A tryptophan, flanked along its helix by a histidine, a glutamine and a leucine, was the landmark of this site on the competence protein ComK from Staphylococcus. The binder was a nanobody of 124 residues, numbered sequentially along its chain rather than by an antibody scheme. All structures and effects on binding described here were computed, not measured in a laboratory.

Target sequence: MKVFLESRHLSLTLQTKQAKHLLKIRKLVPIFINSDITLFPIKPQRSPIQYYINAIPITGLKSKGTQTIIYFENATYITVNAPYLFIHKKWQESLTLSHHST

Starting nanobody: QVQLVESGGGLVQAGDSLRVSCAGSGFTFEQYNLGWFRQAPGKEREFVASILGISLTKYADSVRGRFTISRDNAESMMYLQMNSLKPEDTAVYYCAAAPFSRARRRFEENVDYWGQGTQVTVSS

Predicted starting complex, target first:
Amino acid sequence: MKVFLESRHLSLTLQTKQAKHLLKIRKLVPIFINSDITLFPIKPQRSPIQYYINAIPITGLKSKGTQTIIYFENATYITVNAPYLFIHKKWQESLTLSHHST
Amino acid sequence: QVQLVESGGGLVQAGDSLRVSCAGSGFTFEQYNLGWFRQAPGKEREFVASILGISLTKYADSVRGRFTISRDNAESMMYLQMNSLKPEDTAVYYCAAAPFSRARRRFEENVDYWGQGTQVTVSS
């Protein structure tokens, strides 16, 4: 059963309004879960699916053309179809939200 | 190689304002937390201000309300605007940089790179 989704739905509505105000943004709003997890959304071009990335373990970014390489604490990385400036902005918004919420 | 170079120090009178600057090179400036420390003669270096990410600022109690830290990532510059200066603010001011790390959330404990310092002297 997806009780988690129902609980998350209620929390997401209130948290989203608070985060929009704090970050002064209107969409693609990061989600605070706890001190180890703050998720930011990305939506690849022409995709119906939003993906979420945990900002907290990110150690750095590198531009790769129109893509961004995201490096994590465990020495792994992923490449996402989103521009460097967008990912950097979402990473910073997520850290701001995390610091405010803890 | 990583370099942090301070500038803008000098001699001013109590009550004056002064802005010190820090130029960063050799690293991805916008991906680092930045801050200022100061050291008066015969004293330990002390925290002054930090800016985490774009806008999350923290100040030592002794400077809160008088000093403002800022950064310009496009120019790889960090600034400290110092208003209402007091003789007690006399010190060498150092810029500092730390990588982002959740294991070390406090900037003061995570500094990896230091500048050479710029002297600020406030006379009565």

In the starting model, the nanobody's CDR1 lay against target L61, Y84, H88 and the tryptophan, W91. CDR2 met target Q92 and H99, while CDR3 touched W91, Q92 and L95 and reached across to D36, I56 and E73. Each mutant was compared with the parent sequence, meaning the best design up to that point.

## Mutant 1: E30->S + G53->N

Binder E30, in CDR1, hydrogen-bonded to target Y84, rested against H88 and made a backbone hydrogen bond with that histidine. G53, in CDR2, only grazed target Q92. The predicted effect of the two edits was strongly negative, and the parent sequence was kept. The mutant could not be placed reliably on the target. Serine may have been too short to reach Y84, although the asparagine could also have contributed.

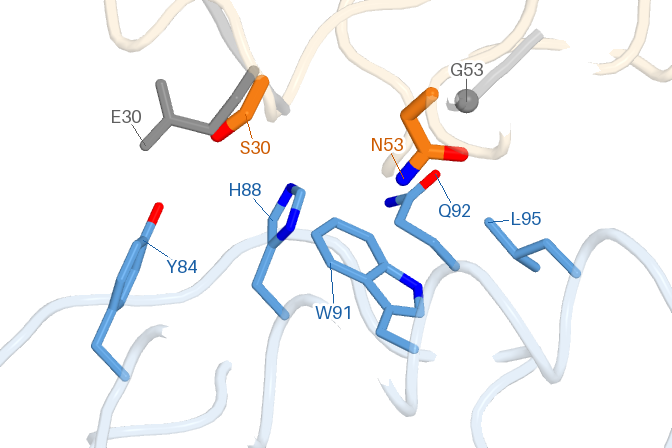
E30->S + G53->N laid onto the parent's pose, with old side chains in gray, new ones in orange and target Y84, H88, W91, Q92 and L95 in blue. Each close-up shows one of several predicted models, with close polar atoms joined by dashes; the discussion ignores those that don't recur across predictions.

## Mutant 2: R105->I

Binder R105, in CDR3, had no lasting contact with the target. With isoleucine there, the nanobody was expected to be a much weaker binder, and the edit was dropped. No dependable binding geometry emerged, and the contacts did not explain why. One possibility was that the branched side chain disturbed the shape of CDR3.

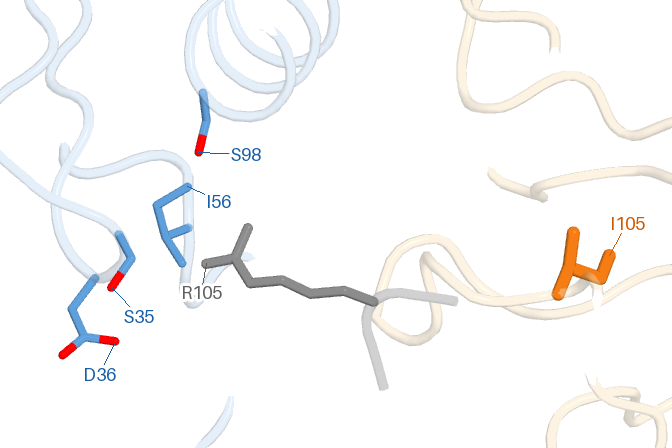
R105->I on the parent's pose, with target S35, D36, I56 and S98.

## Mutant 3: R105->S

The same arginine, with no regular partner on the target, was replaced by a small polar residue. This mutant came out behind in the prediction, though less severely than the isoleucine version, and was set aside. Its placement was also uncertain. Two such different replacements suggested that position 105 mattered indirectly, perhaps by supporting the loop.

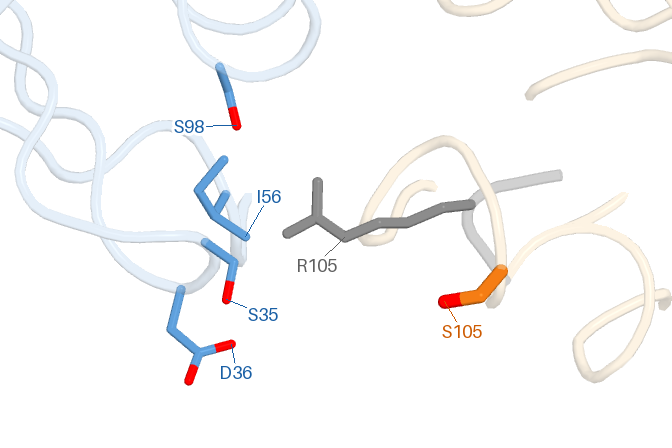
R105->S with target S35, D36, I56 and S98.

## Mutant 4: Q31->R + I54->L

Binder Q31, in CDR1, lay against target L61 and W91 and hydrogen-bonded to both Y84 and the backbone of L61. I54, in CDR2, leaned on target Q92. The pair fell far behind in the prediction and was discarded. No trustworthy complex was obtained. A glutamine amide can both donate and accept hydrogen bonds, whereas the longer arginine side chain only donates, so it may have fitted poorly between L61 and Y84. The leucine's share could not be separated.

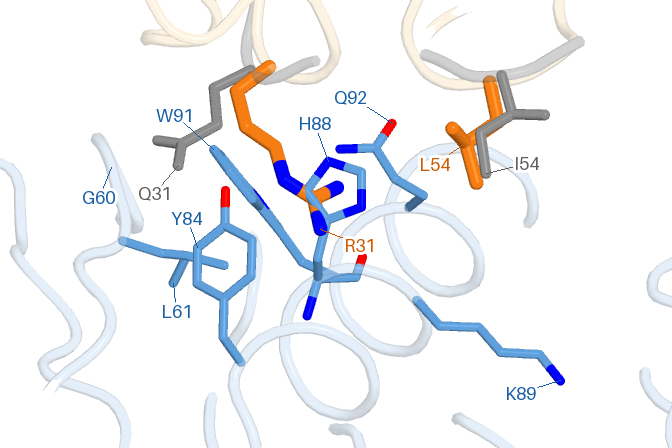
Q31->R + I54->L on the parent's pose, with target L61, Y84, W91 and Q92 among the residues drawn.

## Mutant 5: G53->L

Binder G53, lacking a side chain, made only glancing contact with target Q92. The leucine mutant was expected to be a much stronger binder and became the parent sequence.

L53 settled against target L95 and formed a backbone hydrogen bond with Q92. The nanobody shifted, so that its I54 moved from Q92 to L95 and its F100 lost touch with Q92. The likely reason for the gain was that leucine covered a hydrophobic patch of the helix that glycine could not reach.

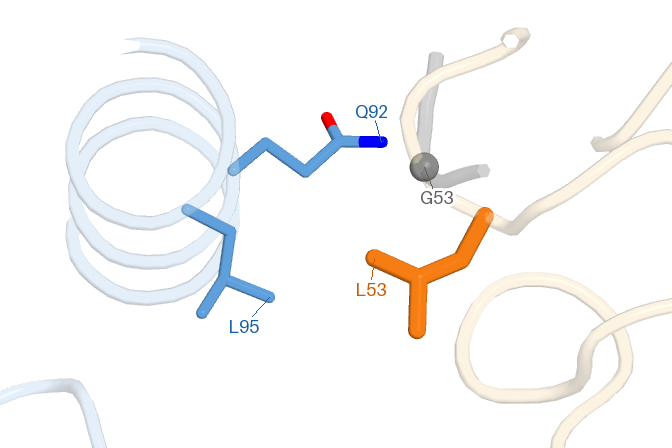
G53->L with target Q92 and L95.

## Mutant 6: L53->R + F100->Y

Binder L53 contacted target Q92 and L95, while F100, in CDR3, sat on W91 and L95. Here the predicted effect was large and negative, so both old residues stayed. The model found no convincing way to dock the mutant. Each edit brought a polar group, a charge or a hydroxyl, to a largely nonpolar patch, and either might have been costly to bury.

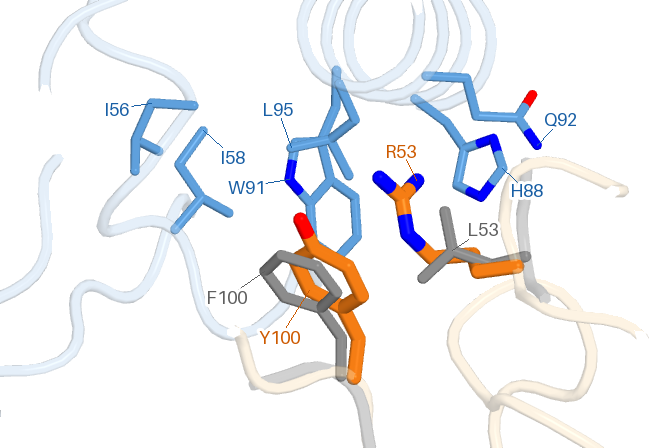
L53->R + F100->Y on the parent's pose, with target W91, Q92 and L95 among the residues drawn.

## Mutant 7: E30->N

Binder E30 still held its contacts with target Y84 and H88. Asparagine in its place was expected to make a far weaker binder and was not retained. The position of the nanobody became uncertain. Because this edit came alone, it showed that position 30 was sensitive in its own right. Asparagine is shorter than glutamate and uncharged, so the hydrogen bond to Y84 probably depended on reach, charge or both.

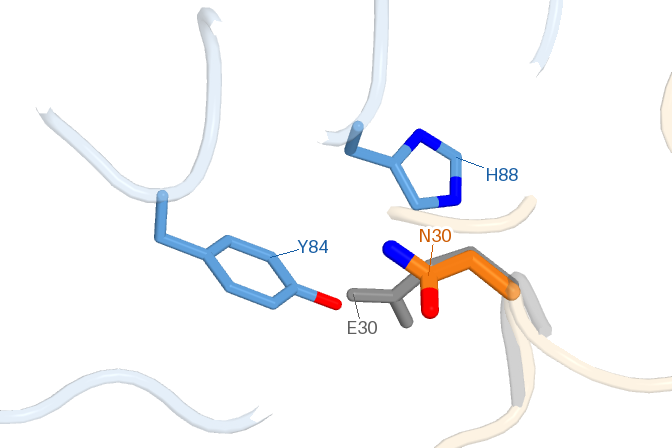
E30->N on the parent's pose, with target Y84 and H88.

## Mutant 8: E30->T + Q31->L

Binder E30 and Q31 both hydrogen-bonded to target Y84. E30 also engaged H88, while Q31 touched G60, L61 and W91 and bonded to the L61 backbone. In the prediction this mutant trailed by a wide margin, leaving the parent sequence unchanged. It had no well-defined binding mode. Leucine resembles glutamine in size but has no side-chain hydrogen bonds to offer, and threonine is short, so the polar network around Y84 probably came apart.

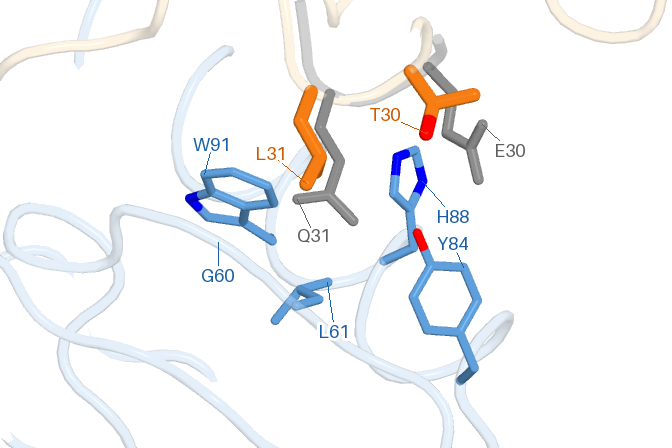
E30->T + Q31->L with target G60, L61, Y84, H88 and W91.

## Mutant 9: E30->Y + R102->M

Binder E30 bridged target Y84 and H88. R102, in CDR3, formed salt bridges with target D36 and E73 and lay against I56 and E73. The predicted effect was sharply negative, and neither edit was carried forward. No reliable arrangement was found. Methionine could not form the salt bridges, but the loss of E30 might have been enough by itself, as it was in mutant 7.

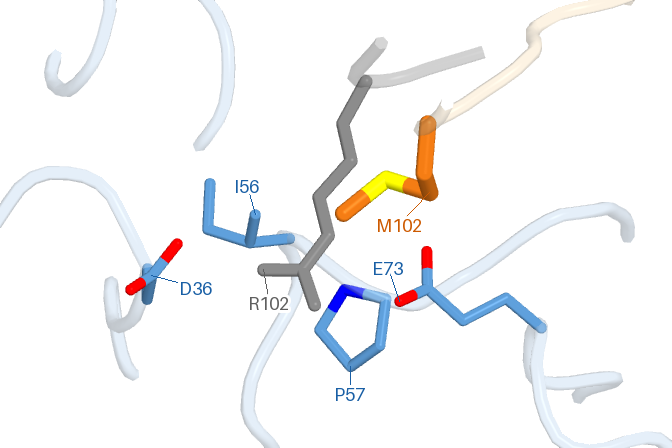
R102->M on the parent's pose, with target D36, I56, P57 and E73.

## Mutant 10: L56->E + R102->K

Binder L56, in CDR2, rested on target H99, and R102 paired with the acidic D36 and E73. This mutant was expected to be a much weaker binder, so the parent sequence stood. Its docking was again unresolved. Lysine kept the positive charge but lacked arginine's broad, forked tip, while glutamate put a charge where a nonpolar contact had been. Either could have accounted for the decline.

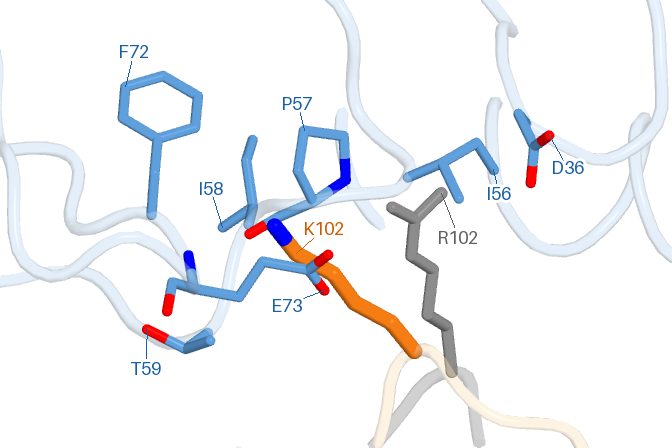
R102->K on the parent's pose, with target D36, I56 and E73 among the residues drawn.

## Mutant 11: F100->L + R105->Y

Binder F100 covered target W91 and L95, whereas R105 had no persistent contact. The mutant came out ahead in the prediction and became the parent sequence, carrying both edits alongside L53.

L100 touched W91 and Q92, and Y105 still had no regular target partner. The nanobody shifted: L53 gained target T96, and I54 traded L95 for Q92 and E93. Binder Q31 lost target G60, and R102 lost its salt bridge to D36. Neither edit could be credited alone. Tyrosine may have supported CDR3 in a way that isoleucine and serine had not, but the contacts did not show this.

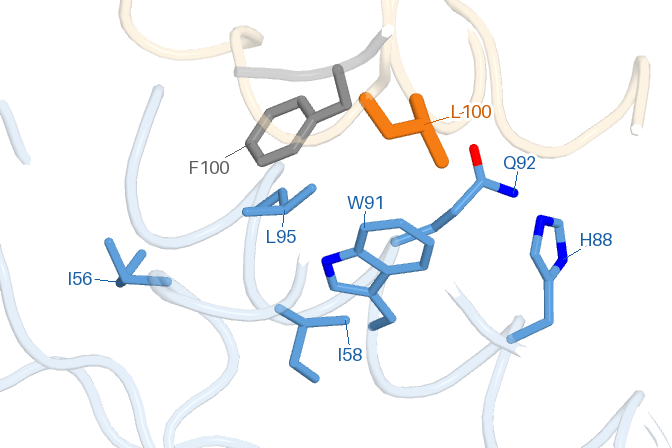
F100->L with target W91, Q92 and L95 among the residues drawn.

## Mutant 12: E30->R + Q31->S

Binder E30 touched and hydrogen-bonded to both target Y84 and H88, and Q31 linked L61, Y84 and W91. The predicted effect was heavily negative, and the edits were abandoned.

R30 lay against target L85 and H88, and S31 hydrogen-bonded to H88, but neither bonded to Y84 or L61. Farther away, binder I54 lost target E93, L56 lost H99, and R104 lost a hydrogen bond to the backbone of S35. The original CDR1 pair had apparently helped to position the other loops too.

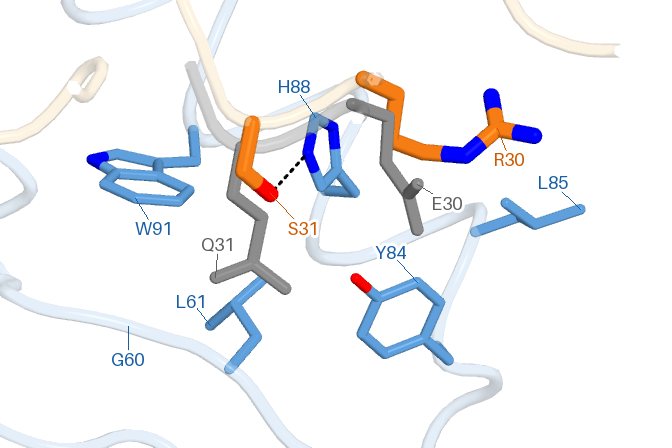
E30->R + Q31->S with target L61, Y84, L85, H88 and W91 among the residues drawn.

## Mutant 13: Q31->R + L53->V

Binder Q31 kept its contacts with target L61, Y84 and W91, and L53 now spanned L95, T96 and H99. The mutant finished far behind in the prediction and was not taken further. It could not be positioned with any certainty. Valine may have been too short to cover that stretch of helix, but arginine at 31 had also featured in mutant 4, making it a plausible cause as well.

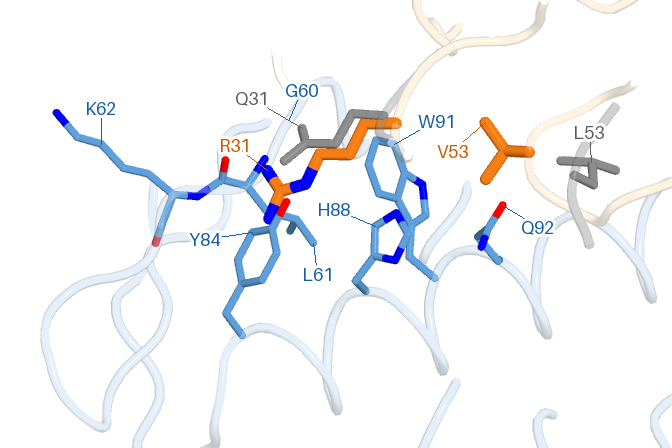
Q31->R + L53->V on the parent's pose, with target L61, Y84, W91 and Q92 among the residues drawn.

## Mutant 14: E30->I + Q31->R

Together, binder E30 and Q31 supplied hydrogen bonds to target Y84, H88 and the L61 backbone. A far weaker binder was expected from this pair of edits, and the parent sequence remained. No credible complex resulted. Isoleucine had no polar group for Y84, and arginine was probably a poor substitute for the compact amide of glutamine.

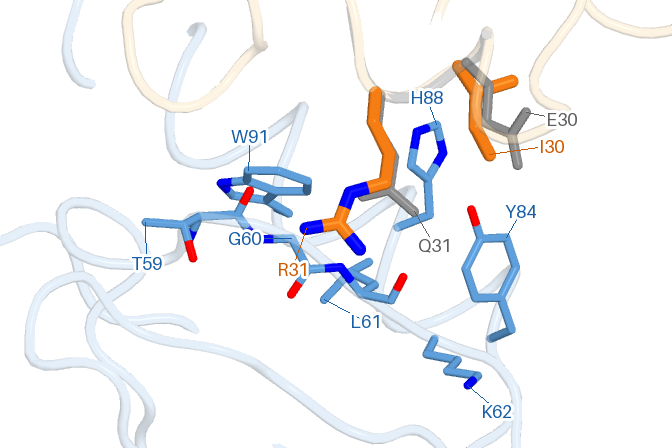
E30->I + Q31->R on the parent's pose, with target L61, Y84, H88 and W91 among the residues drawn.

## Mutant 15: T28->F + L100->F

Binder T28, in CDR1, only brushed target Y84, and L100 sat against W91 and Q92. The predicted effect was positive, and this mutant became the parent sequence.

F28 reached target K62, on the strand carrying L61. The restored F100 covered W91 and L95, while binder I54 lost target E93. An aromatic ring can lie along the nonpolar stem of a lysine, so F28 may have usefully widened the interface, though this pair alone could not show which edit mattered.

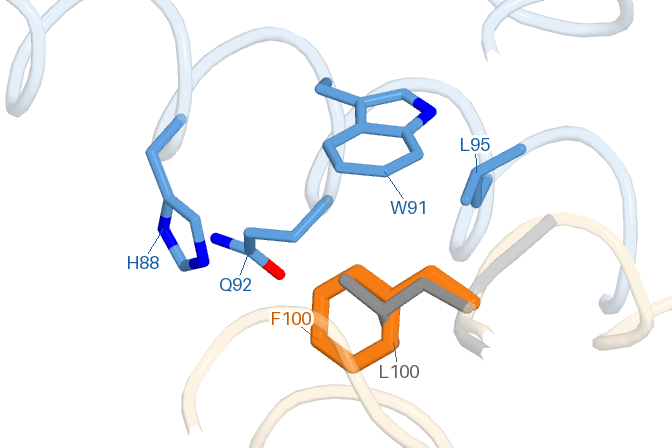
L100->F with target H88, W91, Q92 and L95.

## Mutant 16: F100->L

Binder F100, lying on target W91 and L95, was now edited alone. The prediction was essentially level, and the parent sequence kept its phenylalanine.

L100 touched W91 and Q92. Binder L53 gained a backbone hydrogen bond to target Q92 and a contact with H99, and I54 regained E93, perhaps offsetting the loss of the ring. With the two residues about equivalent at position 100, F28 was the likely source of the gain in mutant 15. Less directly, the result pointed to Y105 in mutant 11.

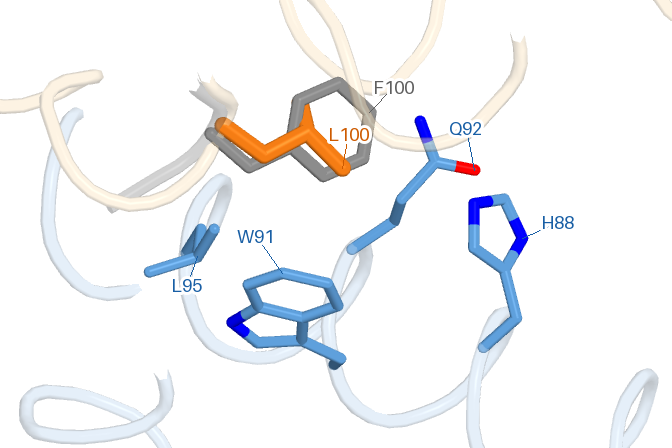
F100->L with target H88, W91, Q92 and L95.

## The resulting design

The best design was mutant 15, which differed from the start by T28->F + G53->L + R105->Y. It was expected to be a much stronger binder than the starting nanobody, and its interface was modelled with confidence.

Final sequence: QVQLVESGGGLVQAGDSLRVSCAGSGFFFEQYNLGWFRQAPGKEREFVASILLISLTKYADSVRGRFTISRDNAESMMYLQMNSLKPEDTAVYYCAAAPFSRARYRFEENVDYWGQGTQVTVSS

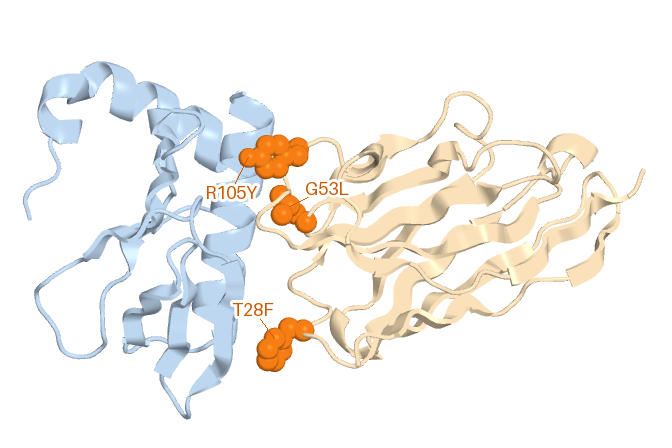
The whole final complex, with the target in pale blue, the binder in pale orange and the side chains that differ from the start as orange spheres.

The predictions favored a polar anchor beside a hydrophobic strip. The anchor was binder E30 and Q31, hydrogen-bonded to target Y84, H88 and the L61 backbone. The evidence was direct for E30, whereas Q31 was only ever edited in pairs. Along the helix, the predictions favored leucine at binder position 53 against target L95 and T96, and either phenylalanine or leucine at 100 against W91. Binder I54 and L56 completed the strip over target Q92, T96 and H99.

At the edges, an aromatic residue at binder position 28 appeared to suit target K62. An arginine faced target D36, initially R102 and finally R104, which also bonded to the S35 backbone. Position 105 made no lasting contact, yet arginine or tyrosine there fared better than isoleucine or serine. The predictions argued against those two substitutions, against replacing E30 or Q31 and, more tentatively, against adding charged or polar groups to the hydrophobic strip.